The target is the bacterial chromosome partitioning protein ParB: MKHSTVRNGKRLIWKTERLWDLARDLEPFEVEVESFRELDQDCWFGSHKVPSLRNVAEHCRRINTADFSKPIILNEDGSLMDGGHRLCRALLEGQKHVMAVRFEKMPAPDKIEKPPDCAGGSDK

The starting design is a minibinder of 63 residues: NHPMTRAEYLIRNIRILRSYLRQFRGEPRIAAILRLFIRQLVSALREETGGEGVEYYESFLND

Predicted complex (target, then binder):
């Protein structure tokens, strides 16, 4: 499992397992569910993916079974790094806050690559 | 010479998700998630187009 984002024209990639190891000791805090821009962005399908019935069903399953015992992980600027399914579940259930941890400094990426067609999310 | 624009991709995906919403009307949990996805894509479309013509696609949430 990997998380990636594009910064300064390069694709930065972190392994999810390493991110959770690094985040283990961060202090959790509450953040407003409605504050996330990602709730109003195409974060599932990208500009070149078709939402197949299989893809939609898998997202539905992940949202409906998301585990709130773990905080979402934020980049240093507060943007979502991991936990999009938890955030969506919190929104759909009418929760006002979700628990988060935030990197004060971004950890060094595991890989740096040429930008892809679409910067992916944190999962699969 | 120009493949689909980002707005065209968003519109296509909104239409596909609407067709799923119609199929899953009897499944409240799935329908709520489909409406969330459509709302996200409509918001992205609004940013992409400056808001022109977005109301038509926003009305799909009433299905």
């Amino acid at each position: 499992m990997k998380h990636s984002t594009v910064r300064n024209g390069k694709r930065l990639i972190w392994k999810t397992e390493r991110l959770w190891d690094l985040a283990r000791d961060l202090e959790p805090f509450e953040v407003e569910v409605e504050s996330f821009r990602e709730l109003d962005q195409d974060c599932w399908f990208g500009s070149h993916k078709v939402p197949s019935l299989r893809n939609v069903a898998e997202h539905c399953r992940r949202i409906n079974t998301a585990d709130f015992s773990k905080p979402i992980i934020l980049n240093e600027d507060g943007s979502l790094m991991d936990g999009g399914h938890r955030l969506c579940r919190a929104l759909l259930e009418g929760q006002k806050h979700v628990m988060a941890v935030r990197f004060e400094k971004m950890p060094a990426p595991d890989k740096i690559e040429k930008p892809p067609d679409c910067a992916g999310g944190s999962d699969k | 010479n120009h493949p689909m624009t980002r707005a065209e991709y968003l519109i296509r995906n909104i239409r596909i998700l609407r067709s799923y919403l119609r199929q899953f009307r009897g499944e409240p949990r799935i329908a709520a998630i489909l409406r969330l996805f459509i709302r996200q894509l409509v918001s992205a479309l609004r940013e992409e187009t400056g808001g022109e013509g977005v109301e038509y696609y926003e009305s799909f949430l009433n299905d």

Two binder helices meet the site. The first lies along a target loop that includes Ser47, Lys49 and Pro51, and reaches Leu53 and Val56 beyond it. The second covers a largely nonpolar target surface, including Trp44, Phe45, Ile63 and Cys88, and runs past the acidic stretch from Glu38 to Asp42. All structures and binding outcomes here are a model's in silico predictions, not measurements.

The first variant puts aspartate in place of Leu17, a first-helix residue that rests against the target's Pro51. It scores far below the starting design, and the model cannot place it reliably. The likely cause is the cost of burying a charge against a nonpolar proline ring.

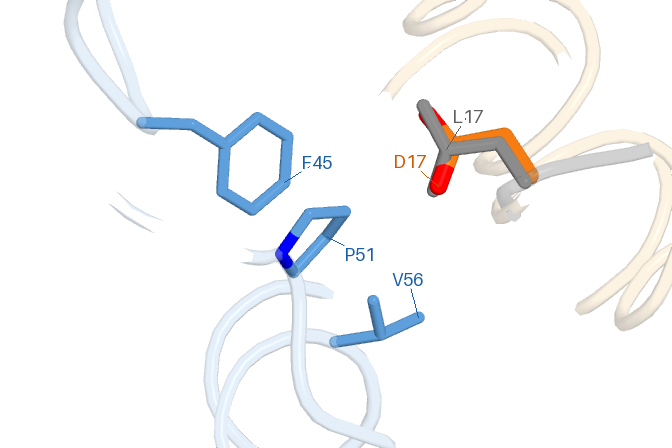
Aspartate (orange) in place of Leu17 (gray), overlaid on the earlier pose, with target Phe45, Pro51 and Val56 (blue). These views use one predicted model apiece and draw its polar contacts as dashes; some don't hold up in repeat predictions, and the text doesn't count them.

Next comes alanine in place of Tyr20, which hydrogen bonds to the target backbone at Pro51 and Leu53 and lies against Ser52, Leu53 and Val56. The swap is expected to hurt. No dependable bound structure emerges, but a methyl group probably leaves this patch uncovered with nothing to compensate.

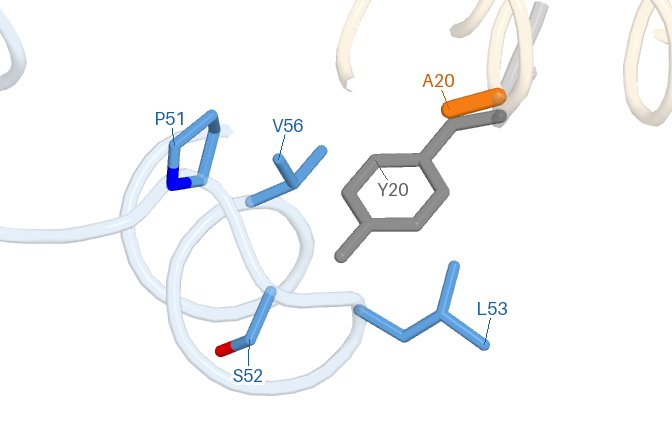
Alanine in place of Tyr20, with target Pro51, Ser52, Leu53 and Val56.

On the second helix, a variant has tyrosine in place of Gln40. The glutamine touches the target's Leu39 and hydrogen bonds to Trp44 and the Glu38 backbone. The predicted effect is strongly negative, and the binder's position becomes uncertain. A rigid ring may fit poorly where a slender, flexible side chain sits.

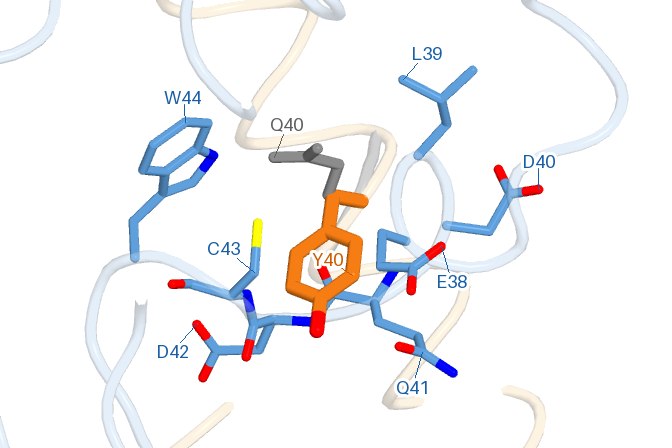
Tyrosine in place of Gln40, overlaid on the earlier pose, with target Glu38 through Trp44.

Tryptophan in place of Gln40 changes the same link to the target's Glu38, Leu39 and Trp44. This variant underperforms the start in silico and has no trustworthy placement. The loss is smaller than with tyrosine, so size alone cannot explain the two results.

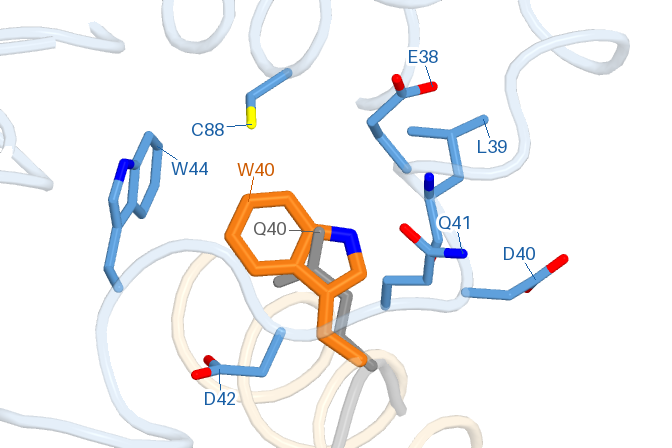
Tryptophan in place of Gln40, with target Glu38, Leu39, Trp44 and Cys88.

Back on the first helix, glutamate goes in place of Asn13, which touches the target's Pro51 and hydrogen bonds to the Lys49 backbone. The variant scores far below the start, with its binding mode unresolved. Glutamate is longer and charged, and cannot donate a hydrogen bond as an amide does, any of which could matter so near the loop.

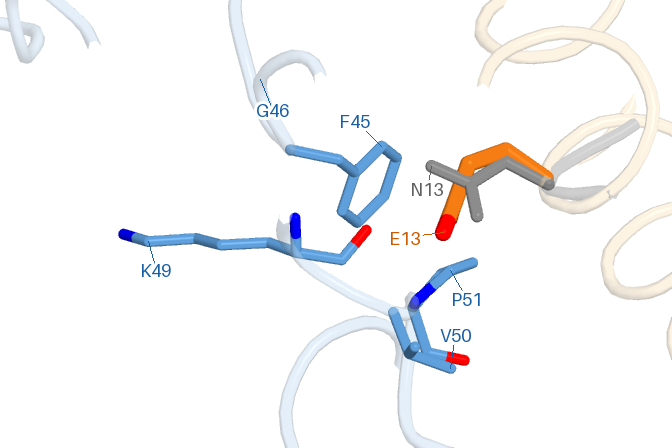
Glutamate in place of Asn13, overlaid on the earlier pose, with target Gly46, Lys49 and Pro51.

Another variant carries arginine in place of Gln40, the partner of the target's Glu38 backbone and Trp44. This is expected to hurt badly, and the model finds no convincing complex. Although the neighborhood is acidic, opposite charge apparently cannot make up for a long side chain with a bulky tip.

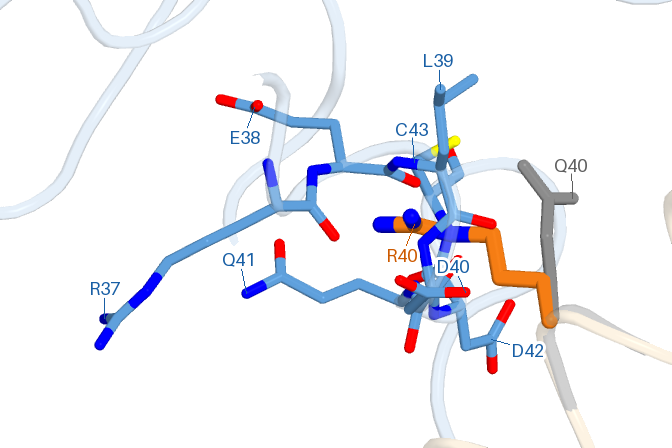
Arginine in place of Gln40, overlaid on the earlier pose, with target Arg37 through Cys43.

Histidine in place of Tyr9 alters a first-helix residue that leans on the target's Ser47. The variant outperforms the start in silico and becomes the running best. His9 touches the target's Ser47 and His48 and hydrogen bonds to the backbone of Gly46, Ser47 and Lys49. Elsewhere, binder Arg29 meets target Asn64. The smaller ring, whose nitrogens can donate or accept hydrogen bonds, plausibly suits the loop's exposed peptide groups.

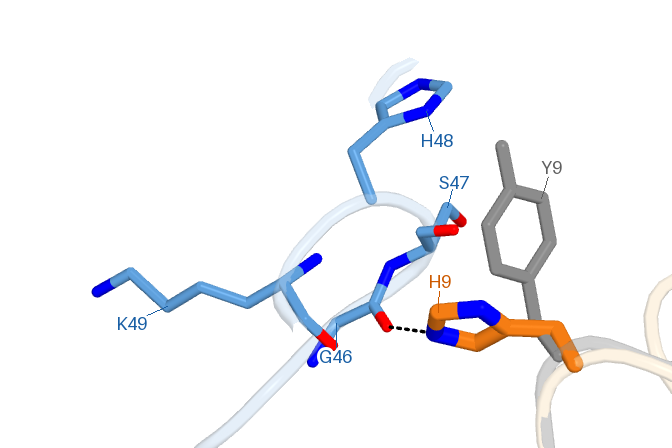
Histidine in place of Tyr9, with target Gly46, Ser47, His48 and Lys49.

With His9 carried forward, the next swap is phenylalanine in place of Arg6, which forms a salt bridge from the first helix to the target's Asp42. The predicted effect is large and negative. Phe6 settles against target Ser47, while binder His9 loses its contact with His48 and its bonds to Gly46 and Lys49. The damage may come from disturbing His9 as much as from removing the salt bridge.

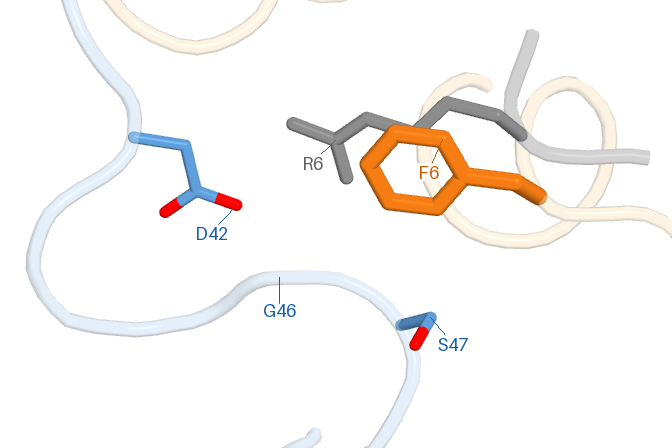
Phenylalanine in place of Arg6, with target Asp42, Gly46 and Ser47.

Phenylalanine in place of Asn13 puts a ring where the amide meets the target's Lys49 backbone and Pro51. It scores far below the running best and cannot be positioned with confidence. Aromatic rings often stack well on proline, but this one probably lacks room, and it offers no hydrogen bond.

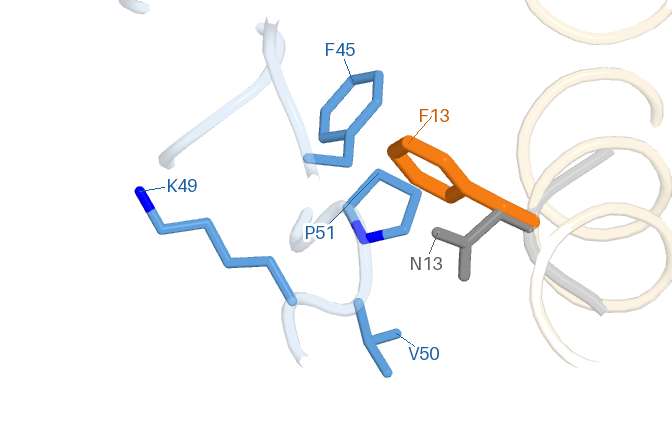
Phenylalanine in place of Asn13, overlaid on the earlier pose, with target Phe45, Lys49 and Pro51.

Methionine in place of Asn13 brings a flexible side chain to the same spot beside target Lys49 and Pro51. It underperforms by a wide margin in silico, again without a reliable structure. Flexibility seems to be no substitute for a short polar group here.

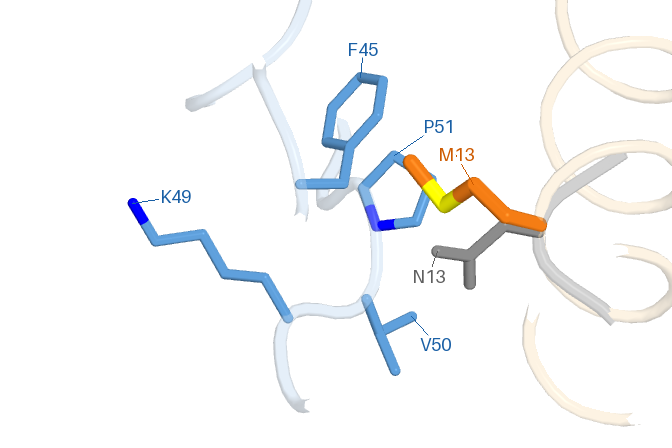
Methionine in place of Asn13, overlaid on the earlier pose, with target Phe45, Lys49 and Pro51.

The following variant has threonine in place of Leu36, a second-helix residue in contact with the target's Cys88. By the model, it is much less likely to bind, and its placement is unclear. Threonine is shorter, more polar and less favorable in a helix, so it may weaken both the nonpolar contact and the helix beneath it.

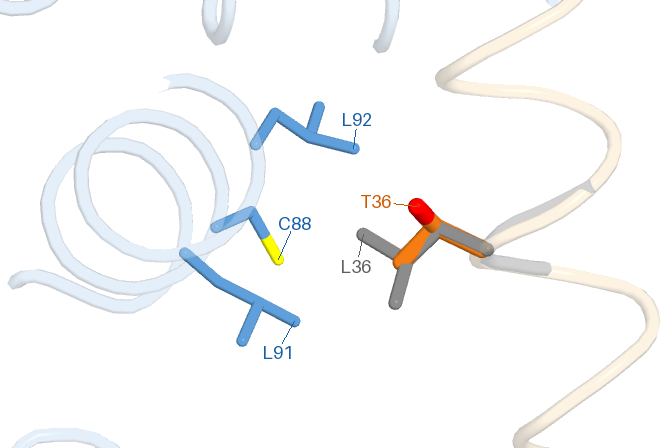
Threonine in place of Leu36, overlaid on the earlier pose, with target Cys88, Leu91 and Leu92.

Farther along that helix, glutamate goes in place of Ala44, which only grazes the target's Asp40 and Asp42. The predicted effect is positive, and Glu44 joins His9 in the running best. Glu44 hydrogen bonds to the target backbone at Asp42, and binder Ser43 gains a bond to the backbone at Asp40. An acid among acids might seem unpromising, but reaching the backbone appears to outweigh any repulsion.

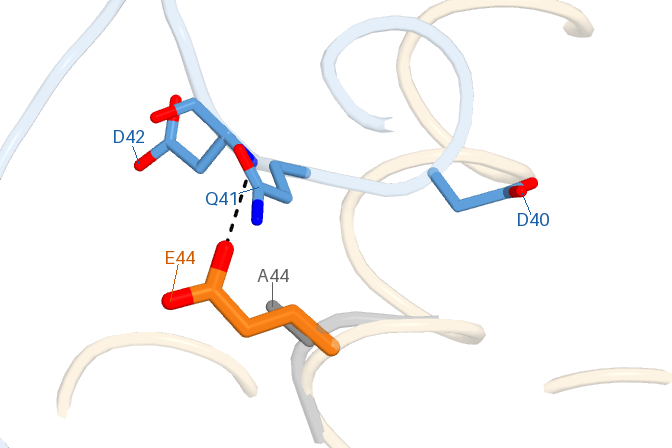
Glutamate in place of Ala44, with target Asp40, Gln41 and Asp42.

On this background, methionine in place of Gln40 exchanges the amide that bonds to target Glu38 and Trp44 for a thioether. The variant scores about level with the running best and is not kept. Met40 nestles against the target's Leu39 and Trp44. Binder Glu44 gains a backbone-to-backbone bond with target Asp40, while Ser43 loses its bond there. An unbranched chain of about glutamine's size seems able to trade hydrogen bonds for nonpolar contact.

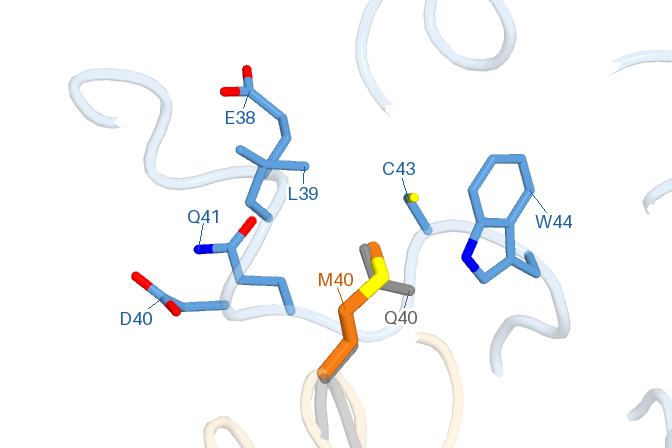
Methionine in place of Gln40, with target Glu38, Leu39, Asp40 and Trp44.

Next is tryptophan in place of Asn13, the neighbor of the target's Lys49 and Pro51. The swap is expected to hurt severely, and no credible bound arrangement results. Every replacement tried here is larger than asparagine, which suggests a tight space suited to a small hydrogen-bonding group.

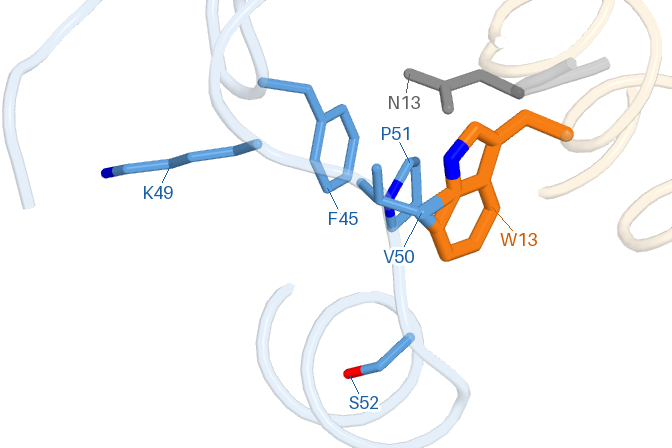
Tryptophan in place of Asn13, with target Phe45, Lys49, Val50 and Pro51.

One variant combines leucine in place of Tyr20, asparagine in place of Phe24 and methionine in place of Gln40. Both aromatic residues touch the target's Leu53, with Tyr20 also reaching Pro51, Ser52 and Val56, while Gln40 meets Glu38, Leu39 and Trp44. The combination scores far below the running best. Leu20 touches only Val56, Met40 only Leu39, and Asn24 has no stable partner. Binder Leu10 gains contact with target Asp42, but Arg6 loses its salt bridge, and both Arg6 and His9 lose bonds to target Gly46. Since Met40 alone is neutral, uncovering Leu53 is a reasonable suspect, though no single swap can be blamed.

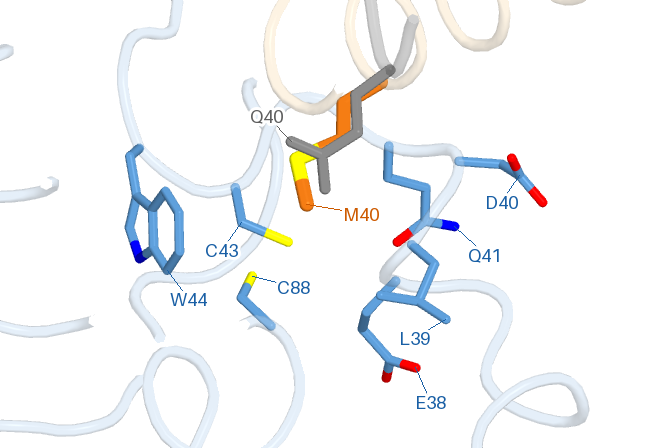
Methionine in place of Gln40 within the combined variant, with target Glu38, Leu39 and Trp44.

Phenylalanine in place of Arg6 now returns with Glu44 present. Here the arginine bonds to the target's Gly46 backbone as well as pairing with Asp42. The predicted effect is neutral, and the running best stands. Phe6 again lies against target Ser47, and binder His9 loses only its bond to that residue. The same swap can thus fare differently on different backgrounds, perhaps because Glu44 supplies another hold on Asp42.

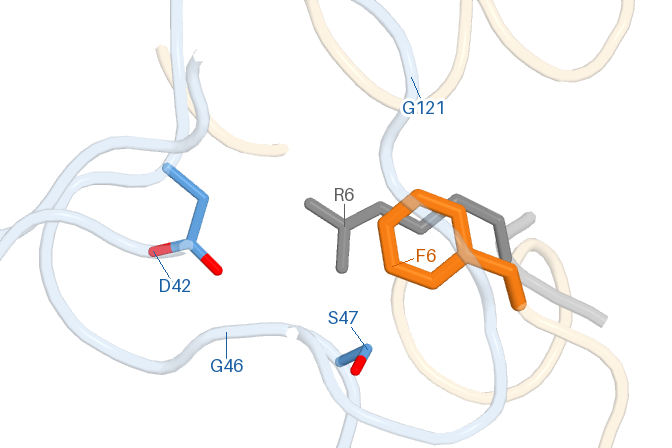
Phenylalanine in place of Arg6, with target Asp42, Gly46, Ser47 and Gly121.

Tryptophan in place of Glu48 changes a second-helix position with no lasting target contact. The variant scores about the same as the running best and is set aside. The tryptophan finds no consistent partner either, and binder Ser43 loses its bond to target Asp40. This position probably lies outside the working interface.

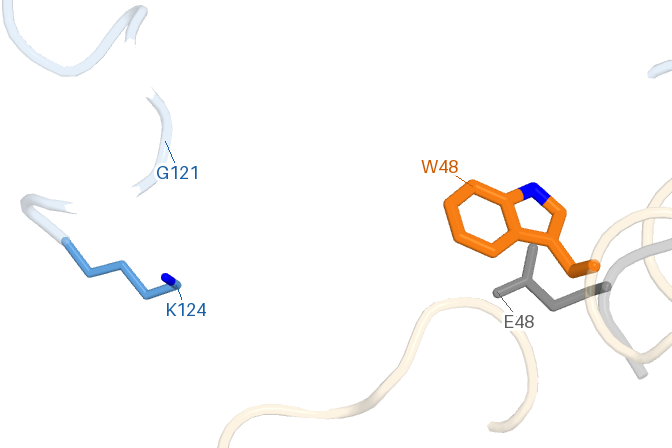
Tryptophan in place of Glu48, with target Gly121 and Lys124.

Leucine in place of Arg6 revisits the residue linked to the target's Asp42 and Gly46. Predicted binding is essentially unchanged, so arginine stays. Leu6 touches target Ser47, and binder Gln40 adds contact with target Asp40. The salt bridge again looks dispensable on this background.

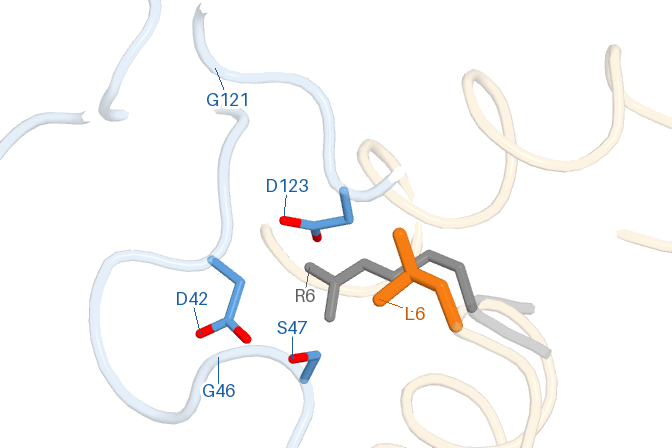
Leucine in place of Arg6, with target Asp42, Gly46 and Ser47.

Another combination puts threonine in place of each of Arg6, His9 and Tyr20. On the target, Arg6 engages Asp42 and Gly46, His9 engages Gly46 through His48, and Tyr20 covers Pro51 through Leu53 and Val56. The variant outperforms the running best in silico, and all three swaps are kept. Thr6 makes no persistent contact, Thr9 rests on Gly46 and Ser47, and Thr20 just brushes Leu53. Binder Arg12 now hydrogen bonds to the target backbone at Gly46 and Ser47, and Asn13 moves its bond from Lys49 to Gly46. Smaller side chains may let the helix settle differently against the loop, but no one threonine can take the credit, and the contacts do not explain why losing Tyr20 is tolerated here.

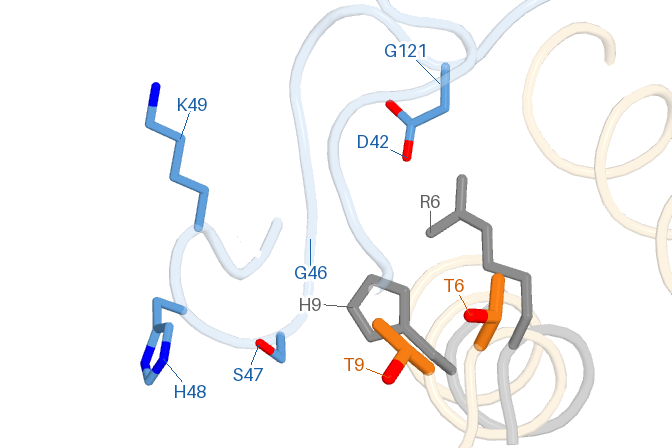
Threonine in place of His9 and of Arg6, with target Asp42 and Gly46 through Lys49.

This variant, carrying Thr6, Thr9, Thr20 and Glu44, is the best overall. It scores far above the start, and its interface is modelled with confidence.

Its sequence is: NHPMTTAETLIRNIRILRSTLRQFRGEPRIAAILRLFIRQLVSELREETGGEGVEYYESFLND

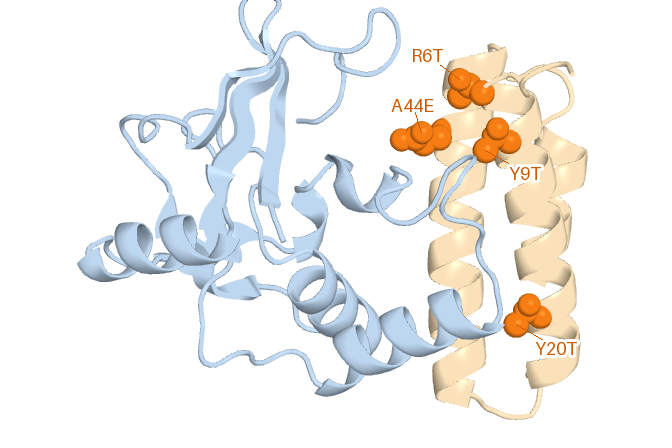
The whole final complex, with the target pale blue, the binder pale orange and side chains that differ from the start as orange spheres.

Against this target, the predictions favor a nonpolar center bordered by hydrogen bonds to the target's backbone. Binder Ile16 and Leu17 cover target Pro51, Phe24 covers Leu53, and Leu36 covers Cys88, Leu91 and Leu92. Binder Ile33, Phe37 and Leu41, never varied, complete the center over target Trp44, Phe45 and Ile63. Along the target's Gly46 loop, the favored arrangement keeps asparagine at binder position 13 and has histidine at 9 or, better, threonines at 6, 9 and 20 together, with Arg12 reaching the backbone. Beside the acidic stretch, the model prefers glutamine or methionine at binder position 40 and glutamate over alanine at 44.

The predictions argue against a negative charge at binder position 17, a short polar residue at 36, larger side chains at 13, and aromatic rings or arginine at 40. Positions 6 and 20 appear to depend on the rest of the binder, so a swap at either is best judged in the design that will carry it.